The surface that the binder covers on prefoldin subunit alpha from Heimdallarchaeum is made of two helices and a neighbouring stretch of strand and loop. The helices present aromatic and aliphatic side chains, bordered by charged and polar ones. The binder is a helical miniprotein of 86 residues.

The target sequence, which may be one domain of the protein, is: MASNKPQIGQEELSKLLYSAQQLEQQAGQYQKQLEVFQSYLADMNNAEKAMKELKNISDEKNILVPIGAGNFIHASVKKTEKVISSLGAGVHAEILIDQALANIEKRKTDVNNQISQVQASYNQVIERLKEIDSFVRMIQQG

The starting binder is: MTKEEILEALERIDREVTDENVDEQLAKLRSLVFSNVFEIAGGFSPNIVADMLFQTDVFLEDKDPSIKAKIIRALIRELSSLILSQ

Structure prediction before any mutation:
């Protein structure tokens, strides 16, 4: 009786299933990376909003600063044109708010480019997994 | 990757980086870090790890290769210290 489904050896099947396992792990890592990048964008958006609010202070603004365990202290923020910004590699500098905002915009662009690249890579892995799954199901039909 | 494997990979990049291959080594470093963000962060927020890397990219813009290499080594030390503090 002739078989009309694909045939492969046990070694080739084992290599294919191992490859699928590696791809699933890779897909999971891409999803985790996307989650981190999206959370980081939210942090940058919050920092951007806060800096724009700092520019709009006319004299000073009273705020509450959390110190932990549900406790706060009163503080006042005076009008300022500069912030202390981390420039990377442990370096900090006092820079103009407009420069800090420009730096955030560049980082947002970089993060968005990374998101696009990871999303595309994730989609390719998912398509390859679908191909492997379809092939394995075909072989296992009895 | 385990924390030990990540530390070894960081050390390898530190040893191999030169003025001539700095951009290639930065790409390797980015790939290593982004693939292992949670392992590197441990009990800290993974945003700290992302911040270390993305802030450095702005700082590296238009820098001389020898300065880029020094910054990459400094970033590696920062990442290694974070891992070892856990």
């Amino acid at each position: 009786m002739a078989s009309n489904k694909p045939q492969i050896g046990q070694e080739e099947l084992s290599k294919l299933l191992y490859s699928a396992q590696q791809l699933e792990q890779q897909a999971g890592q891409y999803q985790k990376q996307l989650e981190v990048f999206q959370s980081y964008l939210a942090d940058m958006n919050n920092a951007e909003k806060a800096m724009k609010e700092l520019k709009n202070i006319s004299d000073e603004k009273n705020i509450l600063v959390p110190i932990g365990a549900g406790n706060f202290i009163h503080a006042s923020v005076k009008k300022t044109e500069k912030v202390i910004s981390s420039l990377g590699a442990g370096v900090h500098a006092e820079i103009l708010i407009d420069q800090a905002l420009a730096n955030i915009e560049k980082r947002k662009t970089d993060v968005n480019n990374q998101i696009s690249q990871v999303q595309a890579s994730y989609n390719q892995v998912i398509e390859r997994l679908k191909e492997i799954d379809s092939f394995v199901r075909m072989i296992q039909q009895g | 990757m385990t924390k030990e494997e990540i530390l070894e990979a960081l050390e390898r990049i530190d040893r191999e980086v030169t003025d001539e291959n700095v951009d290639e080594q930065l790409a390797k470093l980015r790939s290593l870090v982004f693939s292992n963000v949670f392992e590197i962060a441990g009990g800290f927020s993974p945003n700290i790890v992302a911040d270390m890397l993305f802030q450095t990219d702005v700082f590296l813009e238009d820098k001389d290769p020898s300065i880029k290499a020094k910054i990459i080594r400094a970033l590696i030390r920062e990442l290694s210290s974070l891992i070892l503090s856990q």

One target helix contributes Lys32, Gln33, Val36, Phe37, Tyr40 and Asp43, and the other Asn103, Lys106, Arg107, Asp110, Val111 and Gln114. The strand and loop run from Ser86 to Gly90. All structures and binding effects described here are computed, and none is measured. Each trial mutates the incumbent, the best binder so far, and is judged against it.

The first trial is Phe54→Gln, in the binder's third helix. The phenylalanine lies between the two target helices, against Phe37, Tyr40, Arg107, Asp110, Val111 and Gln114. The variant is predicted to bind the target far worse, and no reliable bound arrangement emerges. A flexible, polar amide is probably a poor substitute for a ring that buries nonpolar surface on both helices.

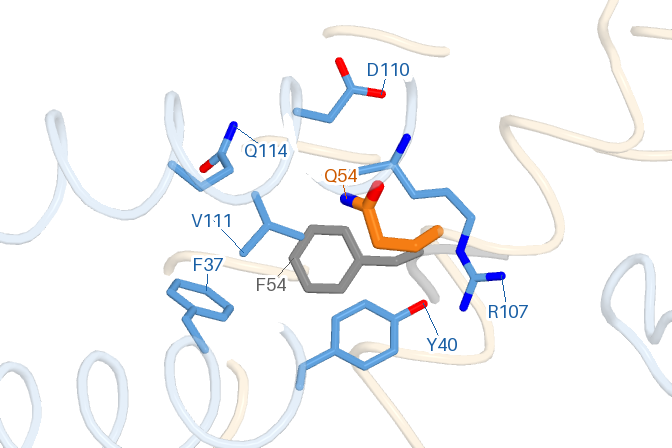
Phe54→Gln among target Phe37, Tyr40, Arg107, Asp110, Val111 and Gln114, with the old side chain gray, the new one orange and target residues blue. Here and below, any dashes link polar atoms that lie close in one sampled model; some don't hold up in repeat predictions, and the text doesn't count them.

Phe38, in the binder's second helix, rests on target Lys32 and Val36. If Phe38→Trp is made, predicted binding is comparable. The tryptophan keeps both contacts and adds a hydrogen bond to the backbone of Lys32. Either ring seems to cover this patch adequately, and the extra bond may do little more than replace one to water.

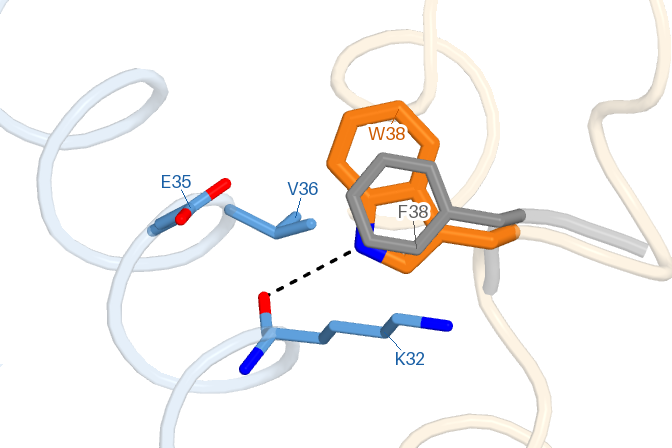
Phe38→Trp beside target Lys32, Glu35 and Val36.

In the same helix, Arg30 forms a salt bridge with target Asp110. Introducing Arg30→Lys leaves the computed affinity about unchanged. The lysine keeps the positive charge but finds no lasting partner on the target, which suggests that the bridge contributes little.

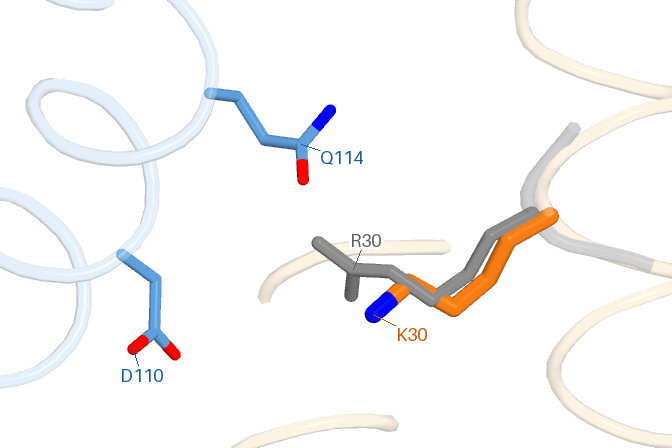
Arg30→Lys near target Asp110 and Gln114.

The next trial combines Phe34→Ala/Ser45→Asp/Gln55→Ser. Binder Phe34 lies against target Phe37 and Gln114, and its backbone hydrogen-bonds to Gln33. Ser45, in a binder loop, has no persistent contact, while Gln55, in the third helix, hydrogen-bonds to target Ser86 and leans on Arg107. With these mutations, the predicted affinity stays about where it was.

Ala34 retains only the contact with Phe37, Asp45 stays free of the target, and Ser55 merely grazes Ser86, Leu87, Gly88 and Arg107. Binder Thr56 and Asp57 now meet target Gly88 and Asp110, respectively. The three mutations could each be neutral, or gains and losses could cancel.

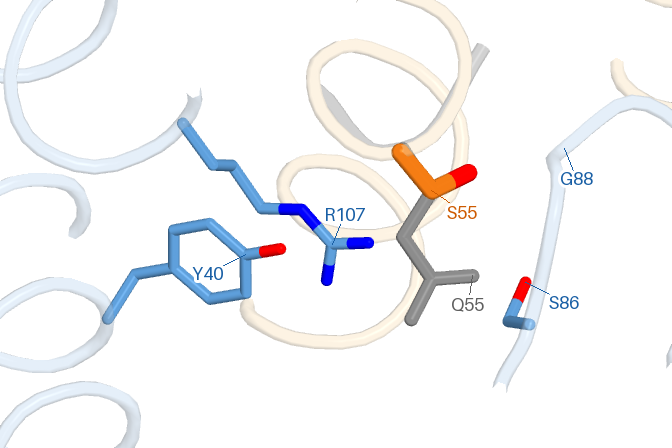
Gln55→Ser with target Tyr40, Ser86, Gly88 and Arg107.

Val37, in the binder's second helix, sits against target Val36. The modelled effect of Val37→Trp on binding is essentially nil. The larger side chain reaches target Phe37 as well, but elsewhere binder Asp51 loses its salt bridge to target Arg107. The added packing may be offset by that loss.

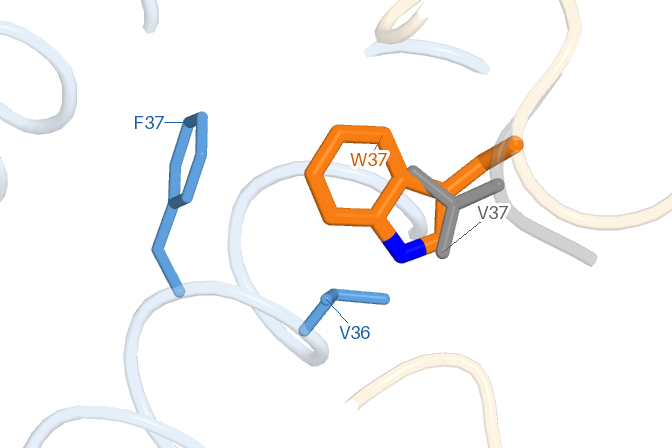
Val37→Trp against target Val36 and Phe37.

Glu78, in the binder's fourth helix, touches Ala89 in the target's loop. The Glu78→Tyr variant is predicted to bind worse, and the model cannot place it on the target with confidence. There are thus no new contacts to interpret, though a rigid ring may fit this small loop less readily than a flexible chain does.

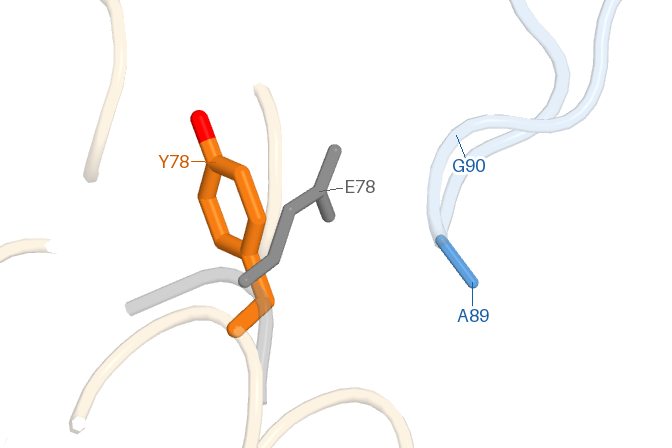
Glu78→Tyr by target Ala89 and Gly90.

Ile71, also in the fourth helix, only brushes target Ala89. If Ile71→Val is made, binding is expected to be similar. The valine keeps the same faint contact, as one might expect of a small trim at the margin of the site. The backbone hydrogen bond from binder Phe34 to target Gln33 disappears without evident cost.

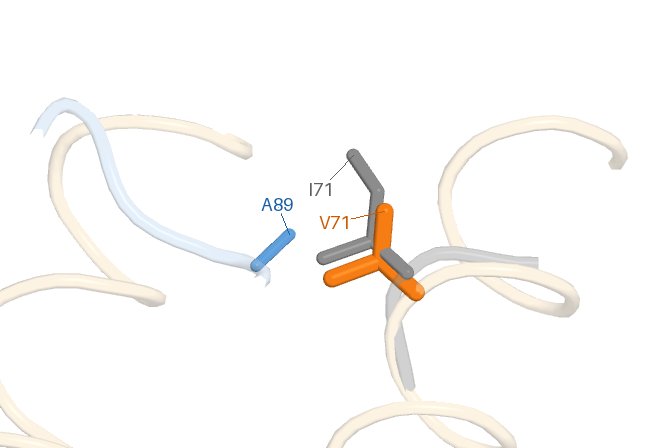
Ile71→Val near target Ala89.

Arg30→Gln removes the charge from the binder residue that pairs with target Asp110. Introducing it leaves the predicted affinity much the same. Like lysine, glutamine makes no sustained contact here. Together the two variants imply that neither the salt bridge nor the charge is needed in this incumbent, perhaps because water solvates the separated partners well.

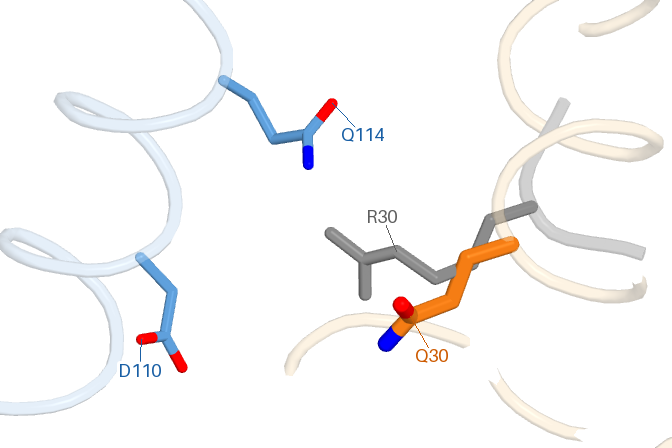
Arg30→Gln near target Asp110 and Gln114.

Ser35, in the binder's second helix, lies just within reach of target Gln29 and Gln33. With Ser35→Asn, the computed affinity holds roughly level. The asparagine hydrogen-bonds to Gln33, while binder Phe54 loses contact with target Arg107 and binder Val58 with target Asn103. A peripheral hydrogen bond may be worth little, or the lost packing may cancel it. The starting binder is still the incumbent.

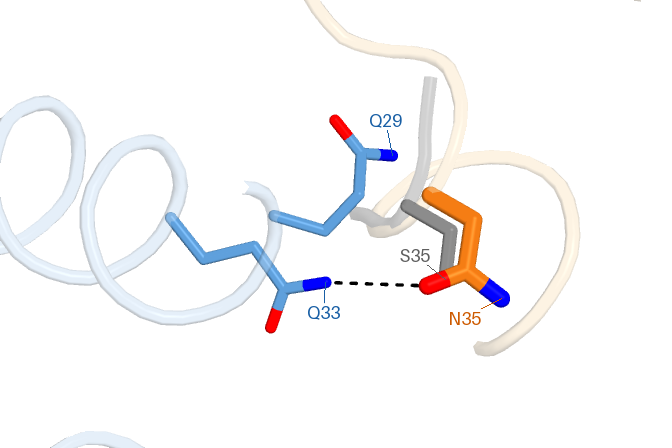
Ser35→Asn beside target Gln29 and Gln33.

Gln55→Ser is now tried alone, shortening the binder side chain that hydrogen-bonds to target Ser86 and lies along Arg107. Its predicted effect is to improve binding, and the variant becomes the incumbent. The serine keeps contact with Arg107 but gives up the bond to Ser86, so the contacts do not explain the gain. A small residue may simply fit better beside the target's strand. The result also hints that Phe34→Ala, Ser45→Asp or the pair masked a benefit in the earlier combination.

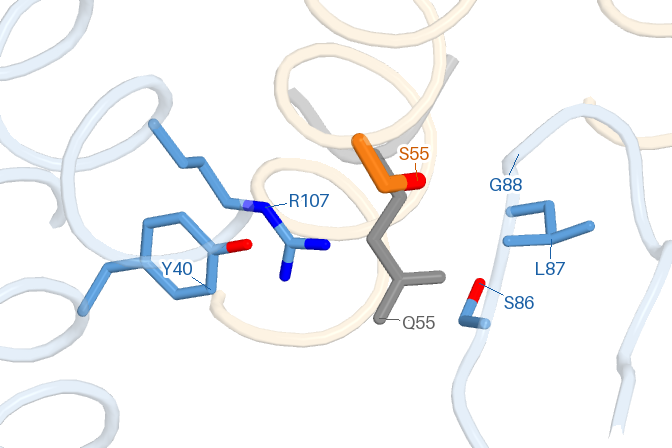
Gln55→Ser with target Tyr40, Ser86, Leu87, Gly88 and Arg107.

One helical turn away, binder Asp51 lies against target Tyr40, hydrogen-bonds to it and forms a salt bridge with Arg107. The Asp51→Ser variant is predicted to bind worse. The serine still touches Tyr40 but makes neither polar interaction. The carboxylate probably matters because it links the two target helices close to the nonpolar centre of the site, where such bonds are likely to be more sheltered from water.

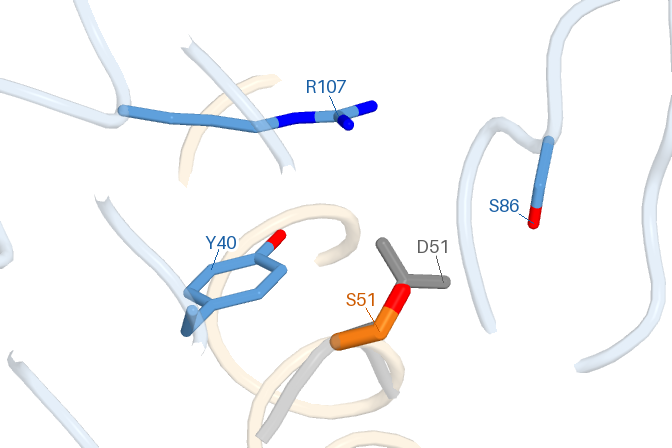
Asp51→Ser with target Tyr40, Ser86 and Arg107.

Ser35→Ala/Asn47→Asp/Asp51→Glu changes three polar residues of the binder. Ser35 grazes target Gln33, Asn47 in the third helix hydrogen-bonds to target Ser39 and Asp43, and Asp51 holds Tyr40 and Arg107. If these mutations are made, predicted binding is far poorer, with no dependable model of the complex. Asp47 would put a negative charge beside Asp43, and the longer Glu51 could overshoot its partners. Both explanations are plausible, but the trial isolates none of the three mutations.

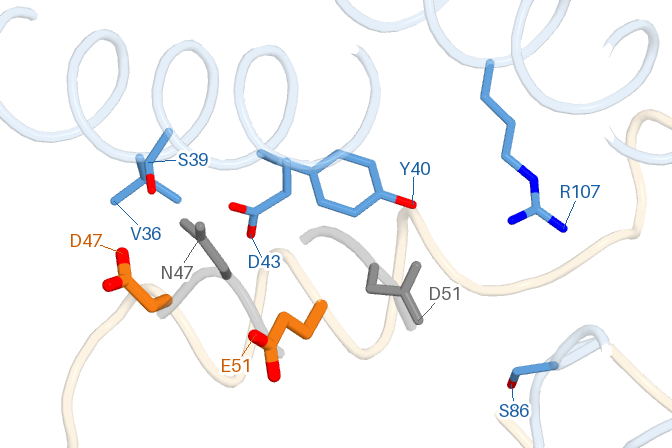
Asn47→Asp/Asp51→Glu with target Val36, Ser39, Tyr40, Asp43, Ser86 and Arg107.

Another combination is Ala50→Leu/Phe59→Ala/Glu78→Arg. In the binder's third helix, Ala50 touches target Tyr40 and Phe59 covers target Leu87. In this incumbent, Glu78 lies against target Ala89 and Gly90 and hydrogen-bonds to the Gly90 backbone. Introducing the three mutations increases the predicted affinity, and all are carried forward.

Leu50 spreads across target Val36, Phe37 and Tyr40, Ala59 scarcely reaches Leu87, and Arg78 stays on the loop without the hydrogen bond. Binder Ser55 gains a bond to target Ser86. Meanwhile binder Val37 and Pro46 leave target Val36, and Asn47 loses its bond to target Ser39. Fuller coverage of the hydrophobic patch by leucine is an attractive explanation, but the credit belongs to the set.

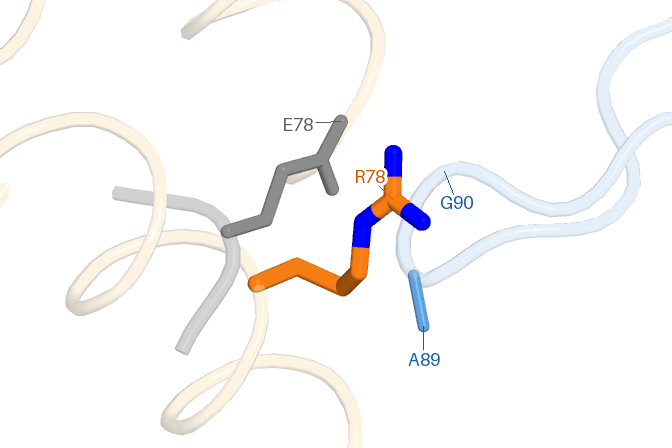
Glu78→Arg by target Ala89 and Gly90.

Asp57, in the binder's third helix, sits close to another carboxylate, that of target Asp110. With Asp57→Lys, the predicted affinity rises greatly, and this variant becomes the incumbent. The lysine makes only glancing contact with Asp110, so the gain probably comes from replacing repulsion with a loose attraction rather than from a fixed salt bridge. Elsewhere, the backbone of binder Phe34 bonds to target Gln33 again, and binder Arg78 moves off target Ala89.

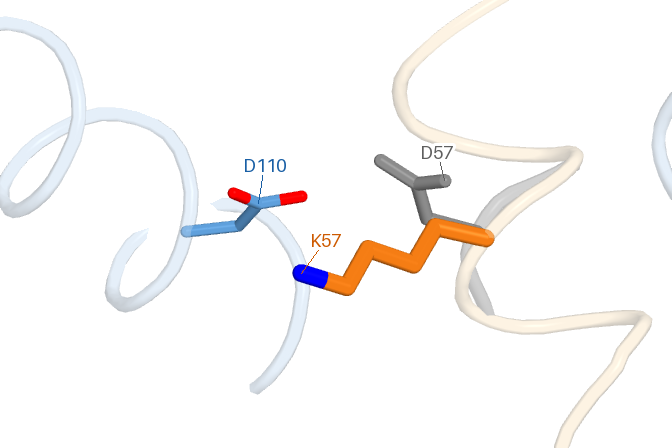
Asp57→Lys near target Asp110.

Binder Arg78 now rests on target Gly90. Arg78→Lys does essentially nothing to predicted binding. The lysine makes the same contact, suggesting that a long, flexible side chain serves here without any need for arginine's guanidinium group. The incumbent keeps Arg78.

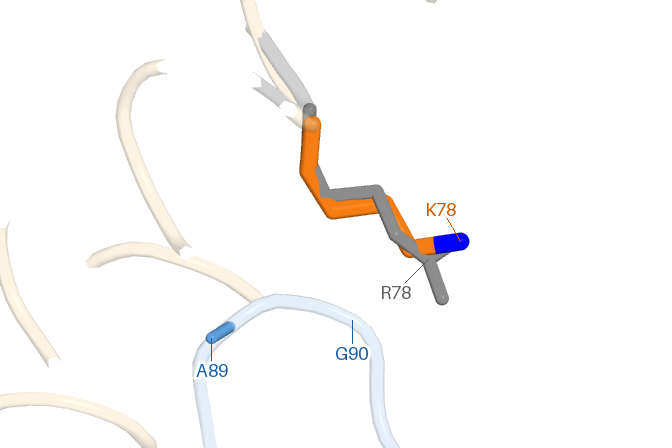
Arg78→Lys by target Ala89 and Gly90.

Glu61, in the loop after the binder's third helix, lies along target Lys106 and forms a salt bridge with it. The Glu61→Leu variant is predicted to bind about as well. Leucine cannot make the bridge but remains against the lysine, whose hydrocarbon stem can accept a nonpolar neighbour. As at binder position 30, an ion pair at the rim appears dispensable. Glu61 is retained.

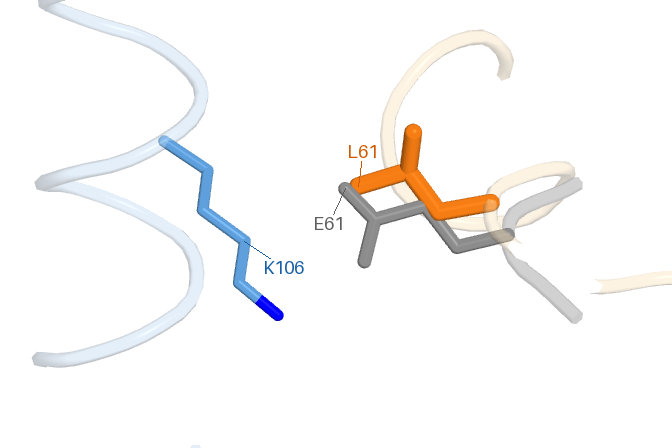
Glu61→Leu against target Lys106.

Arg78→Tyr replaces the binder side chain lying on target Gly90. If it is made, binding is expected to be poorer. The tyrosine finds no stable contact. Binder Met52 comes to touch target Ala89 as Leu75 leaves it, and binder Asn47 loses its hydrogen bond to target Asp43. Tyrosine has now fared worse than both glutamate and arginine, in different incumbents, which points to shape more than charge as the difficulty.

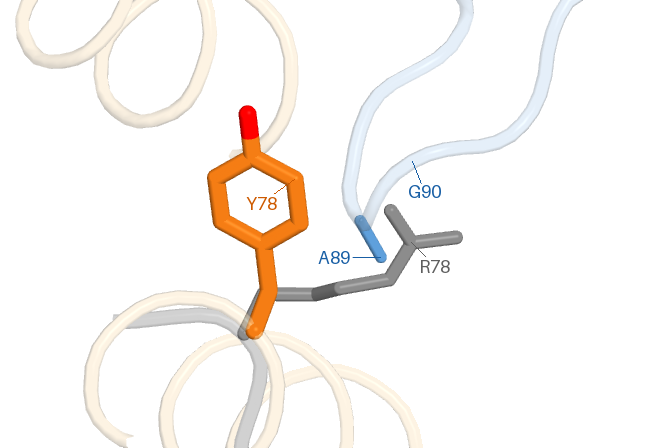
Arg78→Tyr by target Ala89 and Gly90.

The best design overall is the incumbent established by Asp57→Lys. It carries Ala50→Leu/Gln55→Ser/Asp57→Lys/Phe59→Ala/Glu78→Arg and is predicted to bind far better than the starting binder, with a confidently modelled interface.

Its sequence is: MTKEEILEALERIDREVTDENVDEQLAKLRSLVFSNVFEIAGGFSPNIVLDMLFSTKVALEDKDPSIKAKIIRALIRRLSSLILSQ

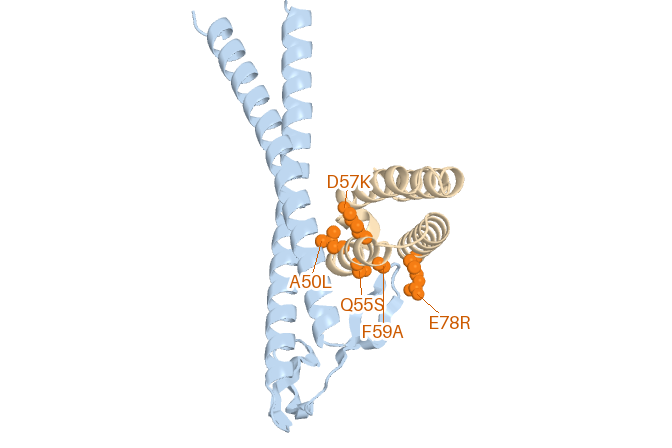
The final complex, with the target pale blue, the binder pale orange and side chains that differ from the start shown as orange spheres.

On this target, the predictions favor an interface carried by the binder's third helix. Phe54 supplies a large nonpolar ring between the target's helices, against Phe37, Tyr40 and Val111, and Asp51 supplies a short carboxylate that engages both Tyr40 and Arg107. Leucine at binder position 50 extends the cover over target Val36, Phe37 and Tyr40, although its benefit is seen only together with Ala59 and Arg78. A small serine is preferred to glutamine at binder position 55, beside the target's strand, and lysine is strongly preferred to aspartate at 57, near target Asp110. Binder position 78 suits a long, flexible residue such as arginine or lysine.

The predictions disfavor a polar replacement for binder Phe54, loss of the Asp51 carboxylate, an acid at 57 and tyrosine at 78. The combination containing binder Asp47 and Glu51 is also best avoided, though its fault is unassigned. The rim is more tolerant: the salt bridges of binder Arg30 and Glu61 can each be given up, and added bulk or hydrogen bonds at binder positions 35, 37 and 38 bring no predicted gain.